# Antibody variants against canine surfactant protein B

A phenylalanine at the very end of the target chain marks one edge of a site made of helices and loops. The target is the saposin B-type domain of dog pulmonary surfactant-associated protein B, and the binder is an antibody Fv. Every structure and binding outcome here is computed, not measured.

Target: QESKCQLCMFVTTQAGNHSEQATPQAIRQACLSSWLDRQKCEQFVEQHMPRLQTLASGGRDAHTTCQALGACRTTF

Starting antibody: VH: EVQLVQSGAEVKKPGESLKISCKGSGYIFPLYYIGWVRQMPGKGLEWMGIIYTLIGIIRYSPSFQGQVTISADKSITTAYLQWSSLKASDTAMYYCARWNVDPSDDSEHWGQGTLVTVSS VL: DIVMTQTPLSSPVTLGQPASISCRSSQSLVDRDGNTYLYWLQQRPGQPPRLLIYEASNRASGVPDRFSGSGAGTDFTLKISRVEAEDVGVYYCMQRSEKSQTFGGGTKVEIK

Here is the predicted structure of the unmutated complex.
């Protein structure tokens, strides 16, 4: 049900809310939210973790991070 | 199972305030845009503005900027549309709709509408 | 703002015959990745709108296959291959991008 874009936006937003640095621990902890299907969220995070952390730690907001990851589309 | 349930019809006088609601259920509320749409009697649909609570975005269509306030309460999965001072020209049907940030799916859903009648 | 222009304003149709509705946008609705931000809605009398077609050509869940959408760039078409009584209503094209949302003026389909 949740798209790659939605999962990415949620985990990067939640990681930023709990820590100024998007550590792998903070990103994984976002998947513990009762809002998400945990298994689907963890699968997404593990599939993208090295790049996701690098992009999120660069001072980018969640939307820019998720566009750069390719999870959210670049609009016109 | 996705539902957007809007508050009931309103009959108001010019100058009164009003806040109408749109309660979402059956989905993860912060992950979707909610938009408000006006339909004046016998007329077409007009976008008024949108809210995306995950990251706190509120955006108004130019003709509605400064005319209404869009807000939401995530804890009760409810979006709001409000006027500080109603005009007779605000008489219309108001719909809420949700959709995914990803344009490639059919996740769009509409509320049943709220009829607002403003008359002296 | 992106202007959406629909024709015709009214389309009276004999039961079982086709209907065709045109929508033109003032600028391209296709992004660099090939995504198309054109949607078609149906509004039956007294009802809220419902999604018929997303991304120009994909039928939404539960929409009968007599509805089809086509087009690219700035010119789009909704076709109903055989109009049924339940198809009476107003049809809107809509662009819905991250930046803005606008509707076409609507096309009333009715049985003559």
């Amino acid at each position: 049900q949740e798209s790659k874009c939605q999962l990415c936006m949620f985990v990067t937003t939640q990681a930023g809310n709990h820590s100024e640095q998007a550590t792998p621990q903070a990103i994984r902890q976002a998947c513990l939210s009762s809002w998400l299907d945990r298994q689907k969220c963890e699968q997404f995070v593990e599939q993208h973790m090295p790049r996701l952390q690098t992009l999120a730690s660069g001072g980018r907001d969640a939307h820019t991070t998720c566009q750069a990851l390719g999870a959210c589309r670049t609009t016109f | 199972e996705v539902q957007l349930v809007q508050s009931g019809a309103e009959v108001k006088k010019p100058g009164e305030s009003l806040k109408i609601s749109c309660k979402g259920s059956g989905y993860i509320f912060p992950l979707y845009y909610i938009g408000w749409v006006r339909q004046m009697p016998g007329k077409g649909l007009e976008w008024m503005g949108i809210i995306y609570t995950l990251i706190g975005i509120i955006r108004y269509s130019p003709s509605f900027q400064g005319q209404v306030t869009i807000s939401a309460d995530k804890s009760i999965t409810t979006a709001y549309l409000q006027w500080s001072s109603l005009k007779a020209s605000d008489t219309a049907m108001y719909y809420c709709a949700r959709w995914n940030v990803d344009p490639s799916d059919d996740s769009e859903h509409w509320g049943q509408g709220t009829l607002v009648t403003v008359s002296s | 703002d992106i202007v959406m222009t629909q024709t015709p304003l009214s389309s009276p149709v004999t039961l079982g015959q086709p209907a065709s509705i045109s929508c033109r946008s003032s600028q391209s609705l296709v992004d660099r990745d090939g995504n198309t931000y054109l949607y078609w809605l149906q509004q039956r009398p007294g009802q809220p709108p419902r999604l018929l077609i997303y991304e120009a050509s994909n039928r939404a869940s539960g929409v009968p296959d007599r509805f089809s959408g086509s087009g690219a760039g700035t010119d789009f078409t909704l076709k109903i291959s055989r109009v049924e009584a339940e198809d009476v209503g107003v049809y809107y094209c809509m662009q819905r991008s991250e930046k803005s949302q606008t509707f076409g003026g609507g096309t009333k389909v009715e049985i003559k």

HC and LC mark the antibody's heavy and light chains, and residues without either prefix belong to the target. Numbering is sequential along each chain. Each mutant is made from and compared with the baseline, the best design so far. Its substitutions carry forward only where stated.

## The heavy-chain loops and the target's tail

Problem: Does HC Y52P with HC D102G strengthen or weaken the predicted complex?

Solution: It weakens it. HC Y52 grazes M9, and HC D102 forms a salt bridge with R73. The mutant cannot be placed reliably, perhaps because rigid proline and flexible glycine alter their loops.

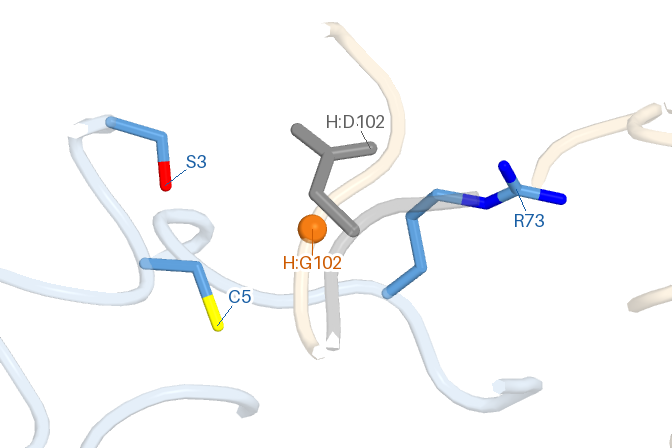
HC D102G near C5 and R73, with the old side chain gray, the new orange and target residues blue. The close-ups each come from a single predicted structure, whose polar contacts are dashed; a bond that most other predictions lack is treated as absent in the text.

Problem: How do LC N35W and LC Y37M affect predicted binding?

Solution: Neutrally. In CDR-L1, tryptophan still lies against R73 but loses asparagine's hydrogen bond, and methionine gives up tyrosine's contact with F76. New contacts may compensate: HC V101 reaches F76, and LC D31 replaces HC D102 in pairing with R73.

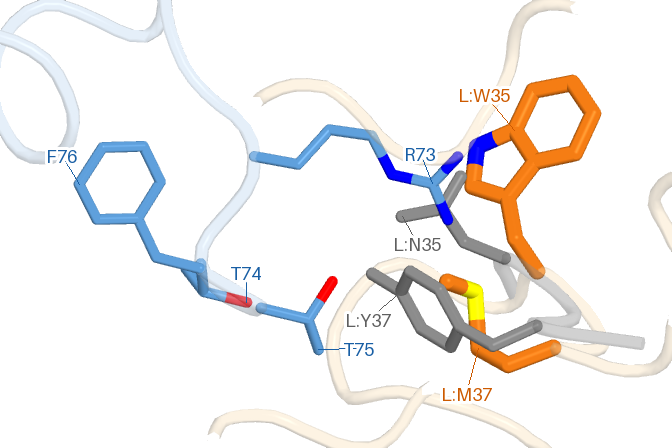
LC N35W and LC Y37M beside R73 through F76.

Problem: Can LC L29H with LC K99A be regarded as beneficial for modelled engagement?

Solution: No, the pair is inconsequential. Both original residues only brush F76, and neither replacement holds a contact. F76 trades three light-chain partners for HC Y33 and HC Y52, apparently an even exchange.

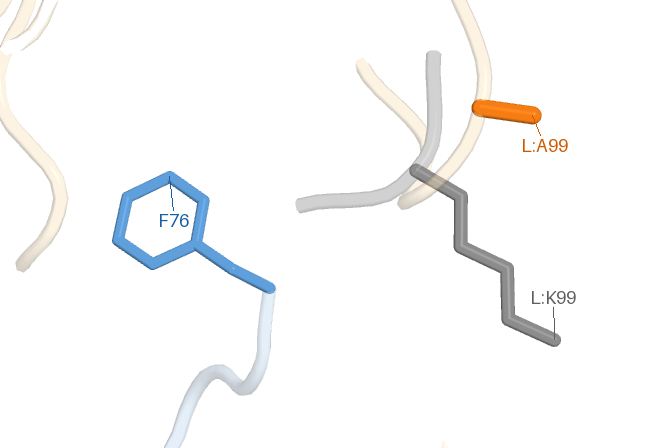
LC K99A near F76.

Problem: Is the HC Y52L, LC D31W mutant a stronger or weaker predicted binder than the baseline?

Solution: A weaker one. Leucine replaces the ring near M9, and tryptophan replaces a small aspartate against F76. Crowding is possible, but there is no dependable structure to show it.

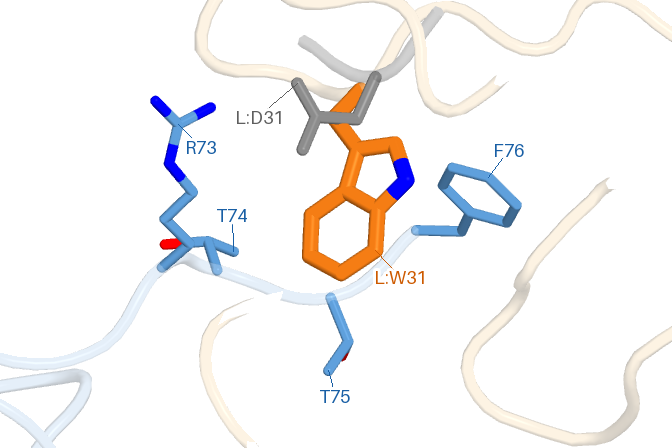
LC D31W beside R73 through F76.

## The hydrophobic face and its surroundings

Problem: Does HC P30V with HC L54W strengthen or weaken the modelled complex?

Solution: It weakens it. HC P30 rests on W35, while HC L54 fits against M9, F10 and T13. The mutant's placement is uncertain. Tryptophan may be too large here, or CDR-H1 may need proline's constraint.

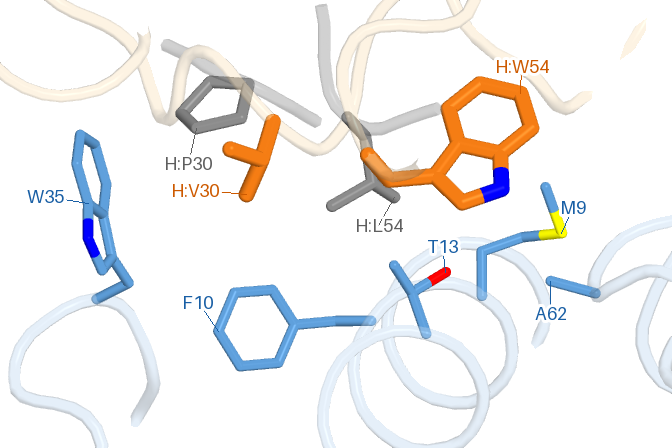
HC P30V and HC L54W with M9, F10, T13 and W35.

Problem: What is the predicted effect of HC F29Y with HC Y32V on binding?

Solution: Negative. HC F29 only skims W35, as HC Y32 does Q1 and Q6. Such light contacts do not explain the loss, and the mutant yields no trustworthy arrangement.

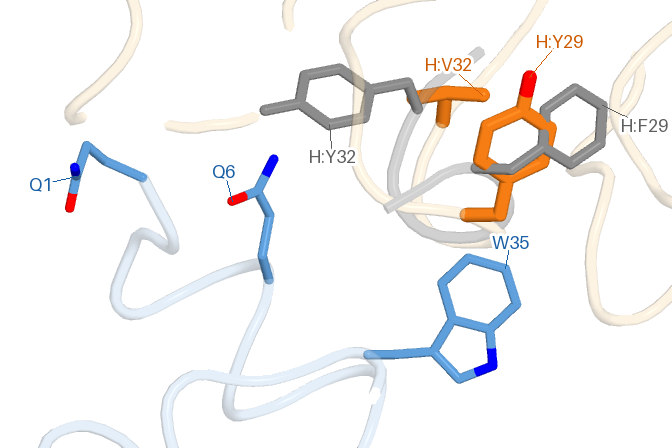
HC F29Y and HC Y32V with Q1, Q6 and W35.

Problem: Is HC I55T with LC N35Y expected to benefit engagement?

Solution: Yes, greatly, and this becomes the baseline. Isoleucine's contact with M9 gives way to threonine's with T13, while tyrosine preserves asparagine's packing and hydrogen bond with R73. HC Y52 settles onto M9 and HC L31 gains E2 and L36, although HC D102 loses its salt bridge. Better overall packing may explain the gain, but neither substitution can take sole credit.

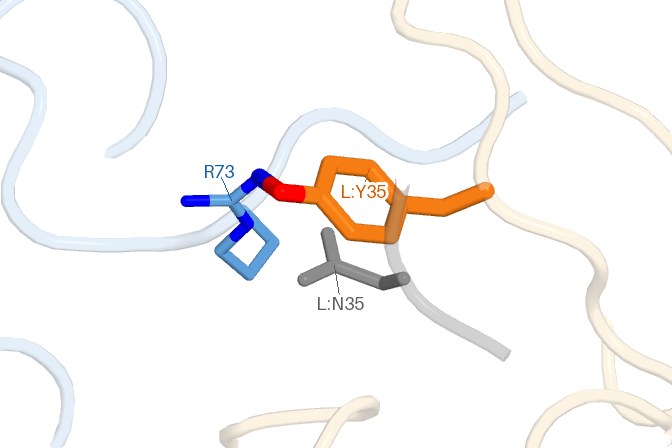
LC N35Y beside R73.

Problem: Which describes the HC P30Y, LC D33E mutant: a stronger predicted binder or a weaker one?

Solution: A far weaker one, with no reliable placement. HC P30 nestles against F10 and W35, and LC D33 hydrogen-bonds to T74. Both replacements are larger and may not fit.

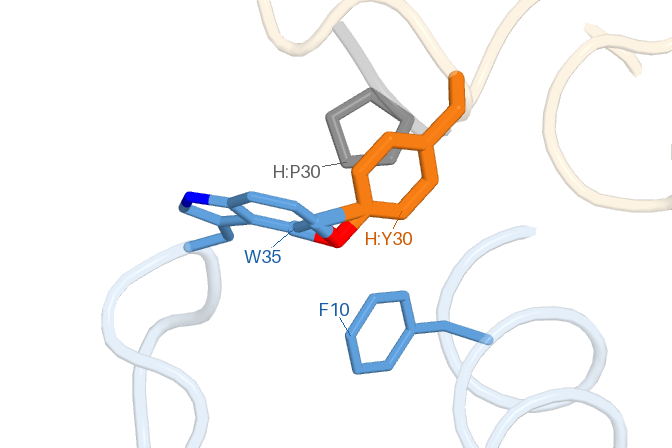
HC P30Y with F10 and W35.

Problem: Does HC P30I with HC Y52H strengthen or weaken the computed complex?

Solution: It weakens it sharply. Isoleucine retains proline's contacts with F10 and W35, but histidine hardly reaches M9, where tyrosine packs. Either the smaller, more polar ring or a looser CDR-H1 could be responsible.

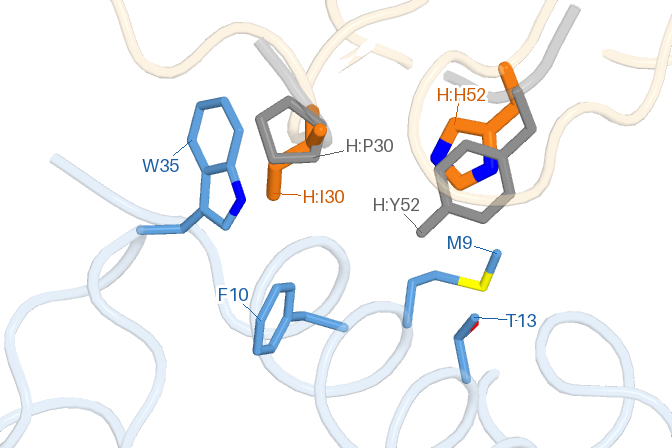
HC P30I and HC Y52H with M9, F10 and W35.

## CDR-L1 and CDR-H2

Problem: What is the effect of LC Y35N with LC Y37L on predicted binding?

Solution: Positive, and both carry forward. The restored asparagine contacts R73 as tyrosine does, suggesting that the ring is dispensable. Leucine drops T75 but keeps F76, a suitable hydrophobic partner, and LC R32 gains contact with T74.

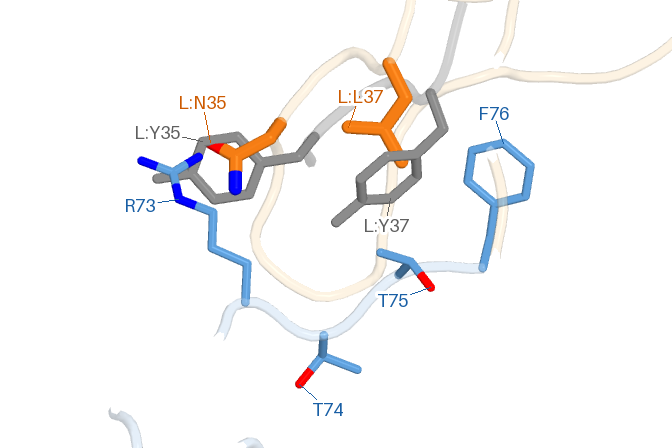
LC Y35N and LC Y37L beside R73 through F76.

Problem: Can HC T55K with LC L37Q be considered beneficial in the model?

Solution: Yes, and both join the baseline. Lysine's long side chain extends threonine's T13 contact to Q14, while glutamine takes leucine's place against F76. HC Y52 now touches T13 and hydrogen-bonds to the backbone of M9 and F10. This wider coverage of the helix plausibly helps.

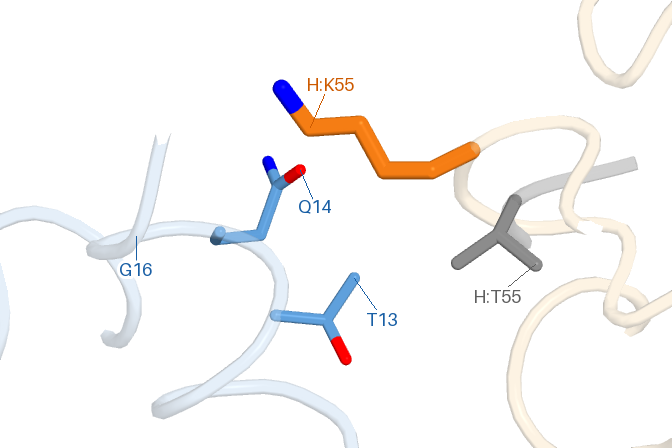
HC T55K beside T13 and Q14.

Problem: Is the HC F29Y, HC Y52R mutant predicted to bind more strongly or more weakly?

Solution: Far more weakly. The antibody shifts, and HC position 29 moves from W35 to Q6. Arginine abandons tyrosine's hold on M9, F10 and T13 to hydrogen-bond with H63 and the F76 backbone, apparently a poor exchange.

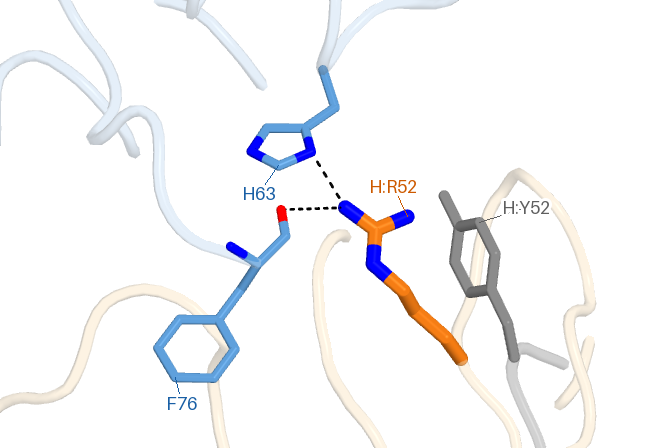
HC Y52R with H63 and F76, the old binder overlaid on the new pose.

## CDR-H3 and its neighbours

Problem: Does HC Y32H with HC N100T strengthen or weaken the predicted complex?

Solution: It weakens it greatly. Both original residues hydrogen-bond to Q6. Histidine keeps its bond, but threonine loses contact, and HC V101 also leaves Q6. That glutamine's amide may need both polar partners.

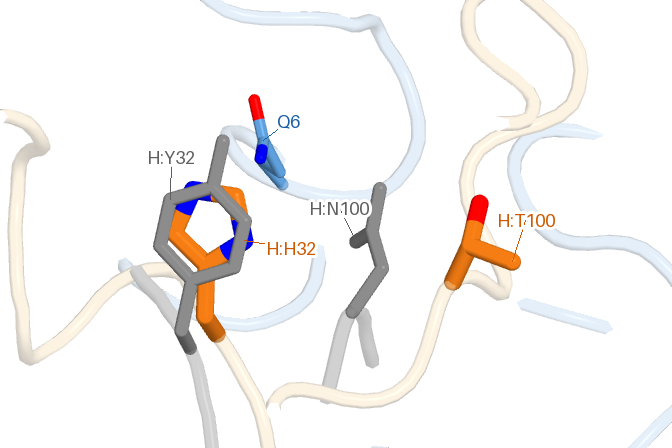
HC Y32H and HC N100T around Q6.

Problem: What is the computed effect of HC D102G with LC V30I on binding?

Solution: Strongly negative. Aspartate lies against C5 and R73 and hydrogen-bonds to the R73 backbone, whereas glycine merely grazes C5. LC position 30 loses only a faint touch on F76, so glycine is the likelier cause, though it is not tested alone.

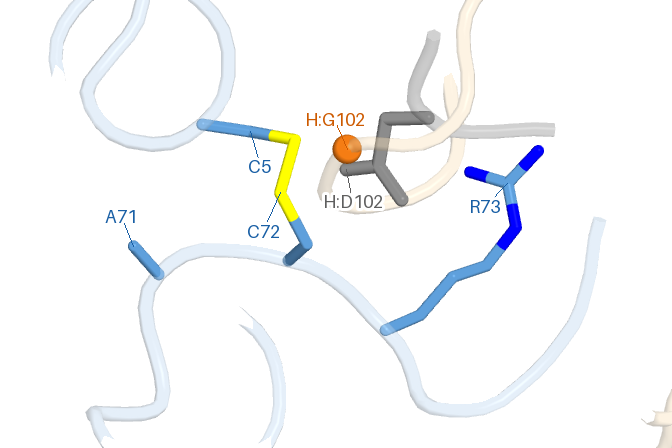
HC D102G with C5, C72 and R73.

Problem: Is HC I57L with HC V101N beneficial for predicted engagement?

Solution: No, it is highly detrimental. HC position 57 skims T13 either way. Valine sits against C5, Q6 and M9, its backbone bonded to H63, while asparagine turns to the backbone of R73 and T75. These polar bonds seem not to replace the lost packing.

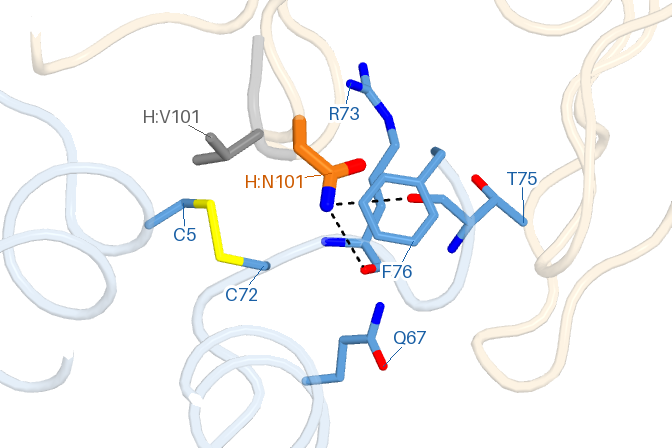
HC V101N with C5, R73 and T75, the old binder overlaid on the new pose.

Problem: Does HC Y33Q with HC D102W give a stronger or weaker modelled binder?

Solution: A much weaker one, without a credible docked structure. HC Y33 only brushes M9 and H63. Tryptophan may crowd aspartate's place beside C5 and R73, and its side chain cannot accept hydrogen bonds as aspartate's does.

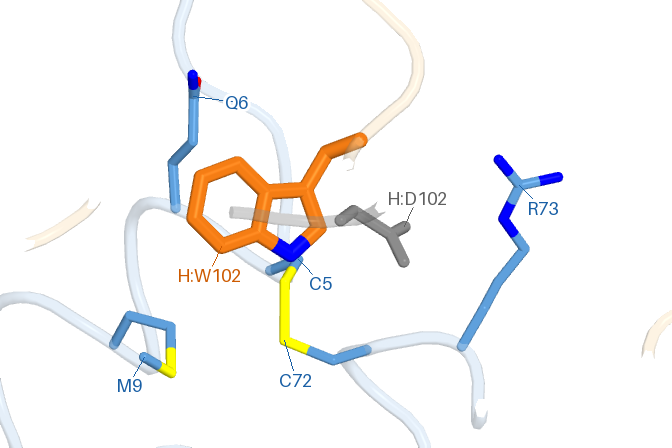
HC D102W with C5, Q6 and R73.

## The terminal phenylalanine and the helix

Problem: Does LC Q37L with LC S97D strengthen or weaken the predicted complex?

Solution: It weakens it severely. Both positions lose F76, and HC Y52 loses its hold on M9. Since the leucine features in an earlier baseline, suspicion falls on aspartate's charge beside the phenyl ring, though the two effects are not separated.

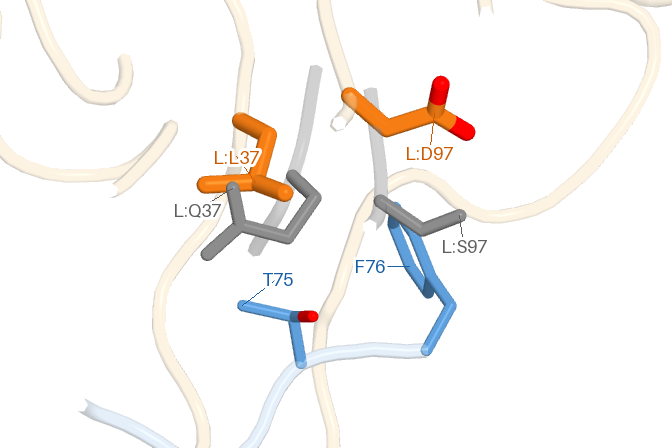
LC Q37L and LC S97D beside T75 and F76.

Problem: What is the expected effect of HC Y52F with HC S104N on binding?

Solution: Negative. Phenylalanine keeps the packing against M9 and T13 but, lacking a hydroxyl, loses the bonds to the M9 and F10 backbone. Asparagine also gives up serine's contact with R73. Either loss could matter.

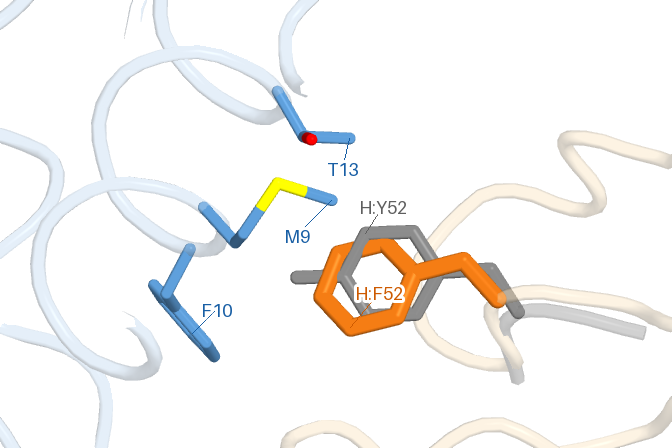
HC Y52F with M9, F10 and T13.

## The whole interface

The best design differs from the start by HC I55K and LC Y37Q. It is predicted to bind far better, with a confidently modelled interface.

Final antibody: VH: EVQLVQSGAEVKKPGESLKISCKGSGYIFPLYYIGWVRQMPGKGLEWMGIIYTLKGIIRYSPSFQGQVTISADKSITTAYLQWSSLKASDTAMYYCARWNVDPSDDSEHWGQGTLVTVSS VL: DIVMTQTPLSSPVTLGQPASISCRSSQSLVDRDGNTQLYWLQQRPGQPPRLLIYEASNRASGVPDRFSGSGAGTDFTLKISRVEAEDVGVYYCMQRSEKSQTFGGGTKVEIK

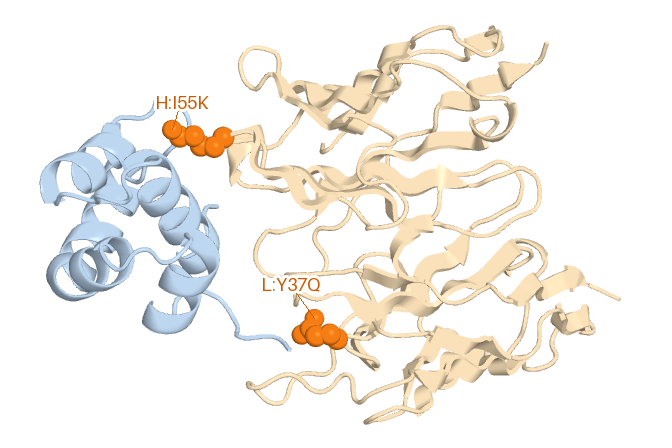
The final complex, with the target pale blue, the binder pale orange and side chains that differ from the start as orange spheres.

Because substitutions come in pairs, preferences at single positions are inferences. On the hydrophobic face, the predictions favor compact HC P30 against F10 and W35, HC Y52's ring and hydroxyl at M9, and HC L54 and long HC K55 along T13 and Q14. Around C5 and Q6, they favor hydrogen bonds from HC Y32 and HC N100, with nonpolar HC V101 alongside. At the tail, they favor HC D102 and small HC S104 beside R73, and uncharged LC Q37 and LC S97 against F76.

LC position 35 appears tolerant. The predictions argue against bulky rings at HC positions 30, 54 and 102, glycine at HC 102, a polar residue at HC 101, a charge at LC 97, and replacing HC Y52.